The target is a plant O-methyltransferase dimerisation domain-containing protein from rosids.

Target sequence: MSSTDEEDKQAQQYAMQLVSSSVLPMALKAATVLGVLEIIHRAGSGALISPSQIASQLPNLTNPNAPLILDRILRLLASHSILTCSLVTDHGNVVRLYGLAPVAKYFIRNNDGASLSPMLEFSHDKAITDMW

Starting nanobody, numbered sequentially along the chain like the target: QVQLVESGGGLAKPGGSLRLSCVATGTDIKNYVSGWYRQAPGKDRELVAEISSYDGPKYADSVKGRFTISRDDAKNAVYLQMSDLKSEDTAVYYCNIRQKGIIDGRTIEYEYWGQGTRVTVSS

Computed backbone of the complex, before any changes:
């Protein structure tokens, strides 16, 4: 393999890093728009919630792939410490349960309006992202 | 099997300091609300301090400004730094962790206690 082939591999890796850098903020935007973080928050201090329980509380989901998309969002957020994840056994099945990590408080609307959700929506507006 | 092991108790003089430690095995404490409770002779067990990943530390009014709870996820441990100790702080101190799982409308509660470590504050 020539040094040019190694340079091409490095460029491909860098391109994938650039593309992936927008995935987390978009997943977080989706979670905040859908109200996922609020659903977990309303369950109480220290509560961990299954994906199916979260999905049952989401309004107006008509996409048949919504449960799959939700699971991927939750796992991504947990892998970046925005959510916590615990594995438990329920009726012989392993179930992922999700809770809030400290940073999540900044993406939940509250009475004082101190939230980063509007800034996140602006930073990843489709028009801004499409300039790339 | 989940186990909580407390240490750091003992005898202290008024105004002194002690640091309690609670090390968990069998589970990761980062997914729990972790806390310290105490029970003085003849009294009910009462919350002293608790901490979780989301809410941060909370304290009983009687210990605010004197006690600090902290957590070290890498060591799977929760700590209580006790300062400006008073005779009223004499009690057995218990480590506690709890979590609530919600699966399809069912609530499953997990709660574990340590065996306790005695703190005595006397002149």

All structures and shifts in binding described here are computed, and none has been confirmed by measurement.

## Design 1: positions 102 and 103

The starting nanobody, our first parent, receives I102->L and I103->L in CDR3, and computed binding stays about level. L102 keeps the backbone hydrogen bonds to target L48 and S50 and still touches I49, while trading Q53 for A43. L103 retains target D90 but loses S50 and L97. The preserved backbone pairing may explain why reshaping these side chains matters so little. The parent is kept.

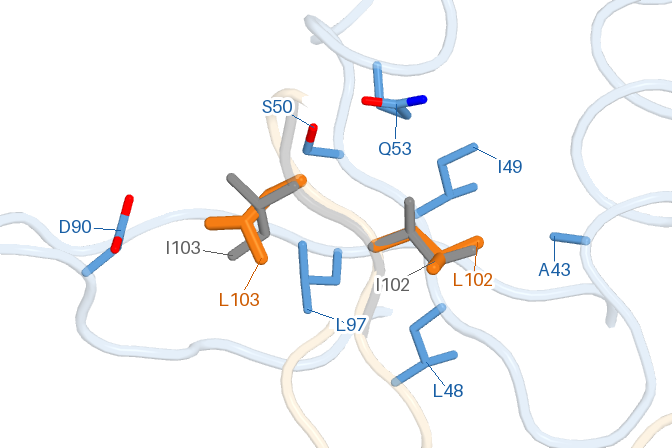
I102->L and I103->L near target I49, S50, D90 and L97, with old side chains gray, new ones orange and target residues blue. The close-ups each come from a single predicted structure, whose polar contacts are dashed; the text counts only contacts that most of the models share.

## Design 2: positions 102 and 108

Two CDR3 changes, I102->T and I108->T, are together predicted to be harmless. The smaller, polar T102 gives up packing against target I49 but keeps the backbone pairing. I108 only grazed target D90, and T108 has no lasting contact, so there was probably little to lose there. The parent is unchanged.

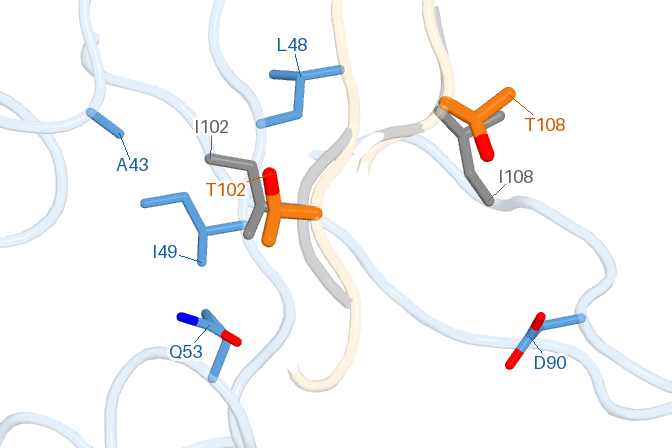
I102->T and I108->T with target L48, I49, Q53 and D90.

## Design 3: positions 53 and 104

Combining S53->Y in CDR2 with D104->Y in CDR3 is expected to enhance affinity greatly. S53 hardly reached the target, whereas Y53 lies against target T84, A101 and P102, whose methyl groups and proline ring suit an aromatic partner. Y104 exchanges hydrogen bonds with target S52 and Q53 for packing against S52 and S56. Either ring could supply the gain. This design becomes the parent.

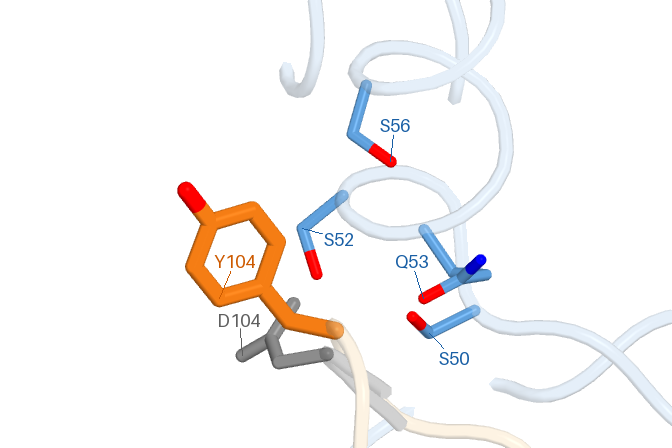
D104->Y beside target S52, Q53 and S56.

## Design 4: positions 102 and 104

With I102->S and Y104->N, computed binding goes down. S102 keeps its backbone pairing and its neighbours, target I49 and Q53, but offers less nonpolar surface. N104 merely brushes the target, providing neither tyrosine's packing nor the earlier aspartate's hydrogen bonds. Binder K100 also loses hold of target G46 and A47. These losses may add up, and the parent stays.

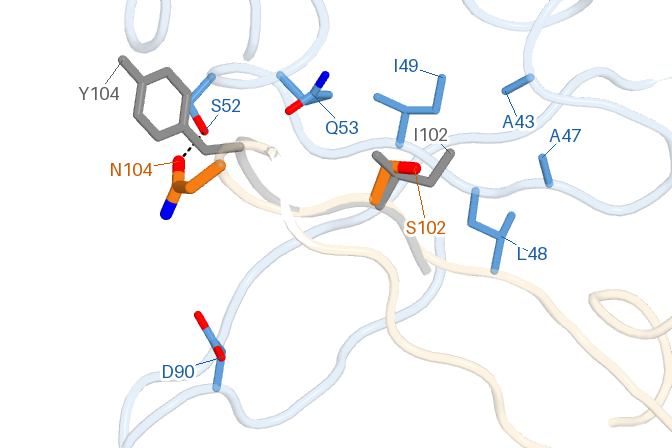
I102->S and Y104->N near target I49, S52 and Q53.

## Design 5: positions 33 and 104

V33->I in CDR1 and the reversal Y104->D leave predicted affinity essentially unchanged. The longer I33 rests on target S45 and G46, which valine scarcely reached, and D104 recovers its hydrogen bonds to target S52 and Q53. Unless I33 masks a loss, aspartate serves about as well as tyrosine, pointing to Y53 as the source of the gain in design 3. Neither change is retained.

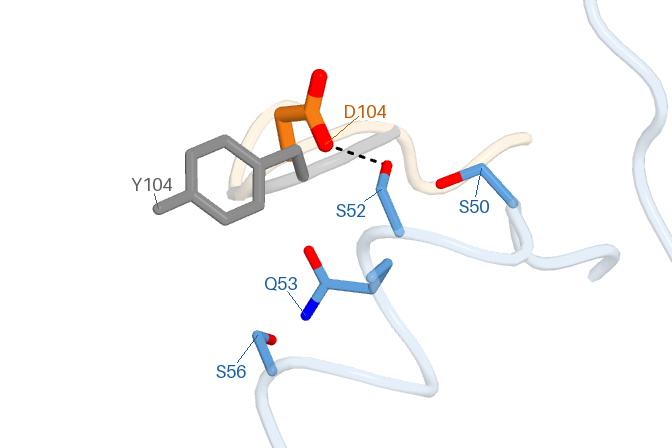
Y104->D next to target S52, Q53 and S56.

## Design 6: positions 54 and 102

The pair Y54->D in CDR2 and I102->Y is predicted to be harmful. Y54 spread across target H41, L100, A101, A104 and K105. The short, charged D54 keeps only L100 of these, adding hydrogen bonds to S45 and the G46 backbone. Y102 preserves the backbone pairing and reaches target A43 and A47, while binder K100 loses G46 and A47. Reduced coverage at 54 or crowding by Y102 could be responsible. The parent is kept.

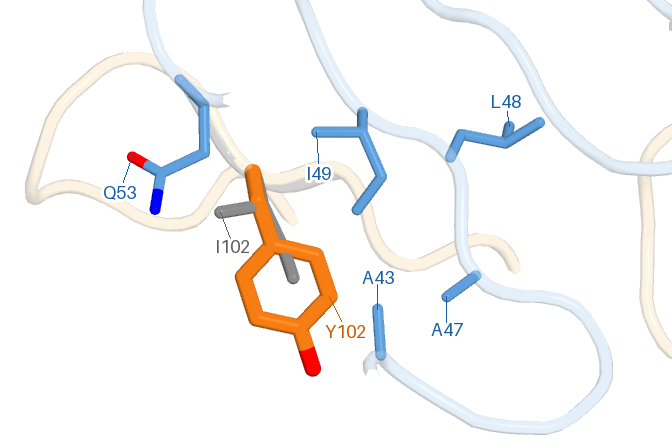
I102->Y alongside target A43, A47 and I49.

## Design 7: positions 30 and 106

K30->M in CDR1 together with R106->W in CDR3 is expected to reduce affinity. M30 largely loses lysine's contact with target T84. W106 still touches target D90, but a neutral ring cannot replace arginine's salt bridge. Losing that charge pair is a plausible cause, although both changes remove a positive charge. Neither is carried forward.

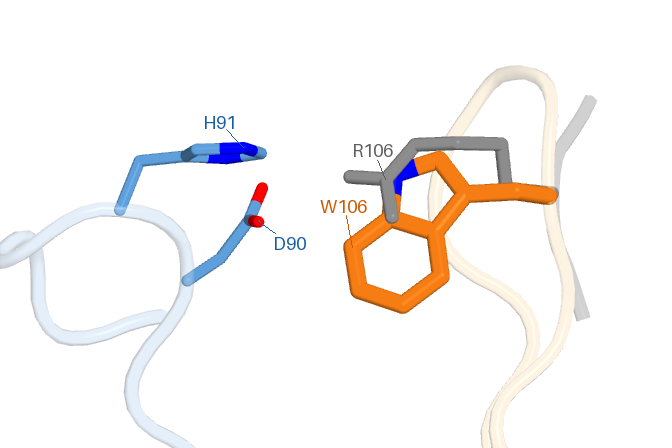
R106->W beside target D90 and H91.

## Design 8: positions 53 and 103

Computed binding goes down sharply with Y53->H and I103->P. H53 touches the same target residues as tyrosine, T84, A101 and P102, with a smaller, more polar ring. P103 gains a backbone hydrogen bond to target S50 but loses L97, and neighbouring binder Y104 loses target S56. Proline may distort the loop, though the contacts alone do not explain so large a drop. The parent remains.

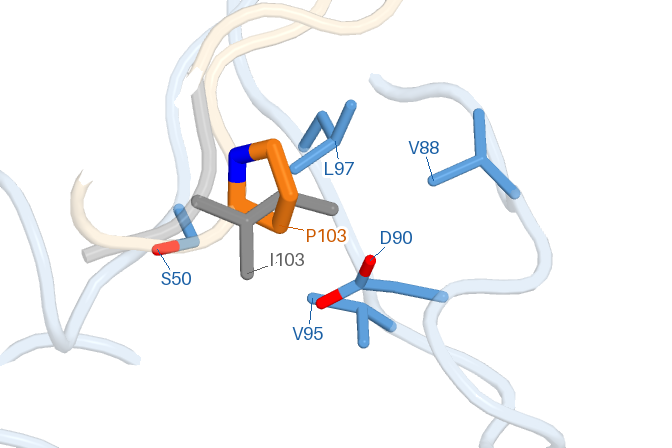
I103->P near target S50, D90 and L97.

## Design 9: positions 31 and 53

N31->G in CDR1 and Y53->S are together predicted to be very harmful. N31 packed against target L48 and S86 and hydrogen-bonded to T84 and the C85 backbone; glycine does none of this. S53 in turn only skims the patch that tyrosine covered. The result fits a need for substantial side chains around target T84, without dividing the cost between the two changes. Both are dropped.

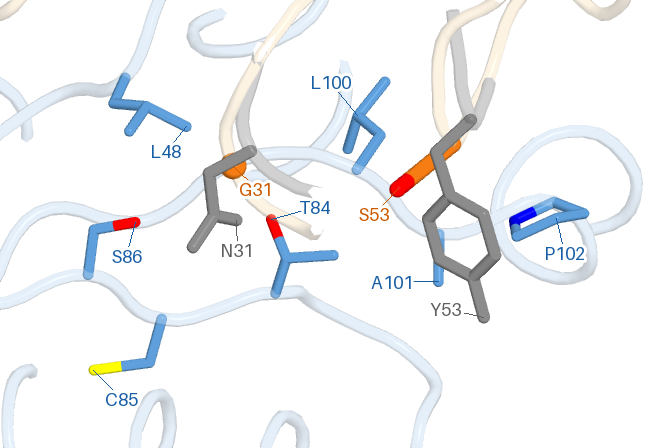
N31->G and Y53->S with target L48, T84, S86, A101 and P102.

## Design 10: positions 101 and 104

When G101->R in CDR3 accompanies Y104->D, computed binding goes up. Glycine had little contact with the target, while R101 packs against target V88 and L97, presumably through its hydrocarbon stem. D104 again hydrogen-bonds to target S52 and Q53. Because that reversal was part of the neutral design 5, the new packing at 101 is the likelier source of the gain. This design is the new parent.

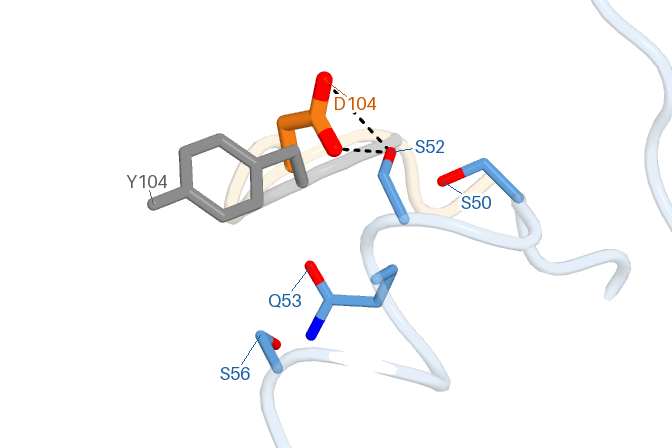
Y104->D among target S50, S52, Q53 and S56.

## Design 11: positions 31 and 54

N31->L and Y54->R are jointly expected to enhance affinity. L31 gives up a hydrogen bond to target S86 and sets a nonpolar side chain against L48 and T84. R54 leaves target A104 and K105, but keeps H41 and L100, adds S45, and hydrogen-bonds to the backbone of H41 and G44. Unlike the aspartate in design 6, arginine combines long reach with groups that can donate to backbone carbonyls. Either change may help, and both pass into the parent.

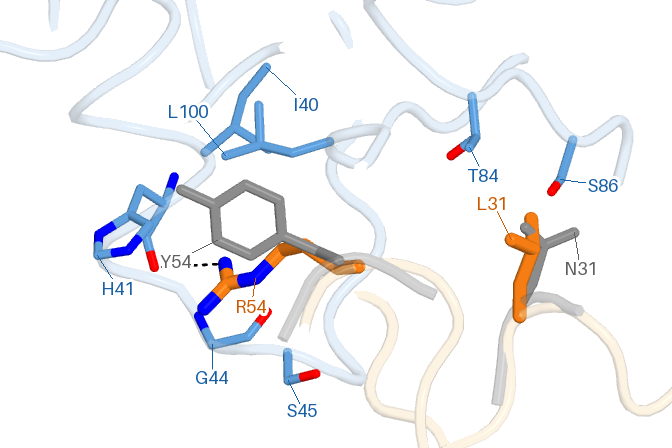
Y54->R and N31->L with target H41, G44, S45, T84 and L100.

## Design 12: positions 103 and 106

Introducing I103->F and R106->Y is expected to reduce affinity severely. In the parent, I103 fits against target S50, D90 and L97, and R106 forms the salt bridge with D90. The new design cannot be placed reliably on the target, so its contacts are unknown. Excess bulk at 103 and lost charge at 106 are both possible causes. The parent stands.

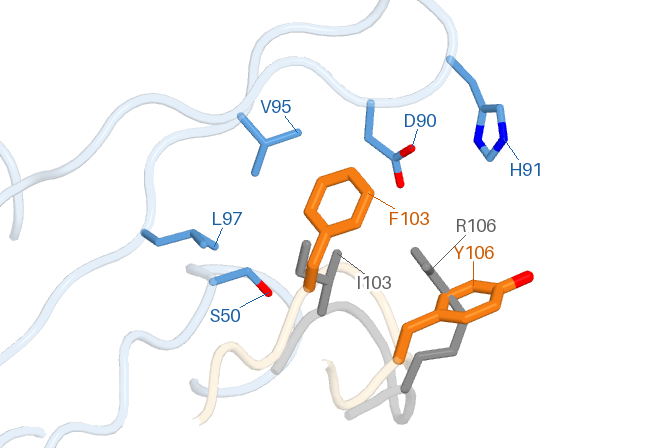
I103->F and R106->Y near target S50, D90 and L97.

## Design 13: positions 33 and 104

V33->Y with D104->T makes computed binding go down steeply. Y33 hydrogen-bonds to target S45 and packs against S45 and G46, while T104 bonds to target S50 instead of S52. Meanwhile binder R54 loses its hold on target H41 and G44. The large ring at 33 may displace R54, so that new contacts cost existing ones, but T104 could also contribute. Neither change is kept.

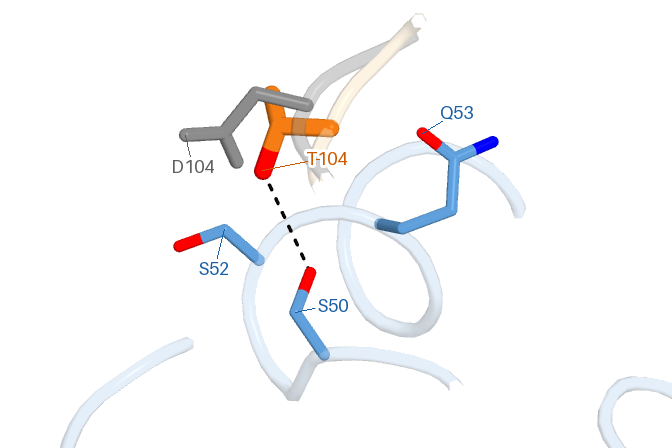
D104->T next to target S50, S52 and Q53.

## Design 14: positions 102 and 103

The combination of I102->T and I103->F is predicted to be strongly harmful. The parent's isoleucines meet target I49, Q53 and L97, among others, but no trustworthy binding arrangement emerges for their replacements. T102 was tolerated in design 2, on an earlier parent, whereas both designs carrying F103 fare badly. Suspicion therefore falls on phenylalanine, perhaps too bulky for this site. The parent is retained.

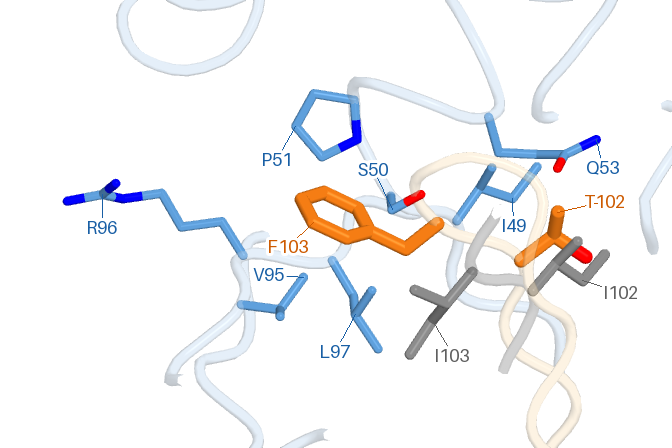
I103->F and I102->T laid onto the parent's pose, with target I49, S50, Q53 and L97.

## Design 15: positions 100 and 101

K100->L and R101->Y in CDR3 have little net effect on computed binding. Leucine loses lysine's hydrogen bond to the target A43 backbone, but preserves the backbone pairing with G46 and L48 and the packing against A47. Y101 covers target V88 and L97, as arginine did, and adds L48. This suggests that packing matters more than charge at 101. The parent stays.

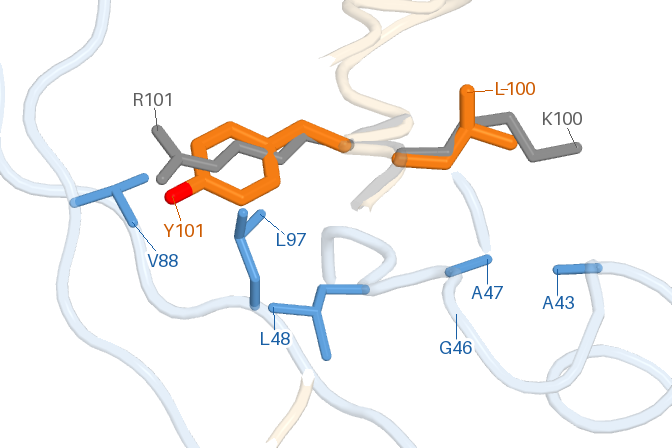
K100->L and R101->Y with target A43, A47, L48, V88 and L97.

## What the target favors

The best overall is design 11, which differs from the start by N31->L, S53->Y, Y54->R and G101->R. It is expected to have much higher affinity, and its interface is modelled with confidence.

Final sequence: QVQLVESGGGLAKPGGSLRLSCVATGTDIKLYVSGWYRQAPGKDRELVAEISYRDGPKYADSVKGRFTISRDDAKNAVYLQMSDLKSEDTAVYYCNIRQKRIIDGRTIEYEYWGQGTRVTVSS

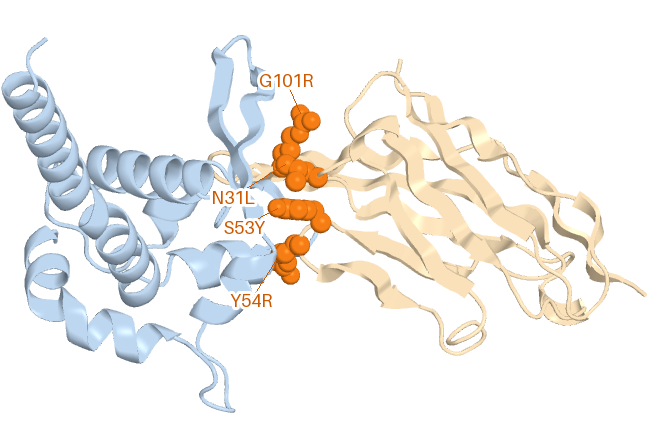
The whole final complex, with the target pale blue, the binder pale orange and side chains that differ from the start as orange spheres.

The predictions favor a CDR3 whose backbone, at positions 100 and 102, pairs with target G46, L48 and S50. The side chains there have some latitude: lysine or leucine at 100, and isoleucine, leucine or threonine at 102. Binder 101 prefers a large side chain against target V88 and L97, and 103 a branched aliphatic one. Aspartate or tyrosine suits 104 near target S52, and arginine at 106 complements target D90.

Outside CDR3, the predictions favor tyrosine at binder 53 over target T84, A101 and P102, leucine at 31 against target L48 and T84, and arginine at 54 reaching the target H41 and G44 backbone.

Since changes came in pairs, individual effects remain inferences. The choices most worth avoiding are phenylalanine or proline at binder 103, an aromatic replacement for R106, and shrinking the side chains at 31, 53 or 54. Tyrosine at 33 or 102, serine at 102, methionine at 30, and asparagine or threonine at 104 also appear only in designs predicted to bind more weakly.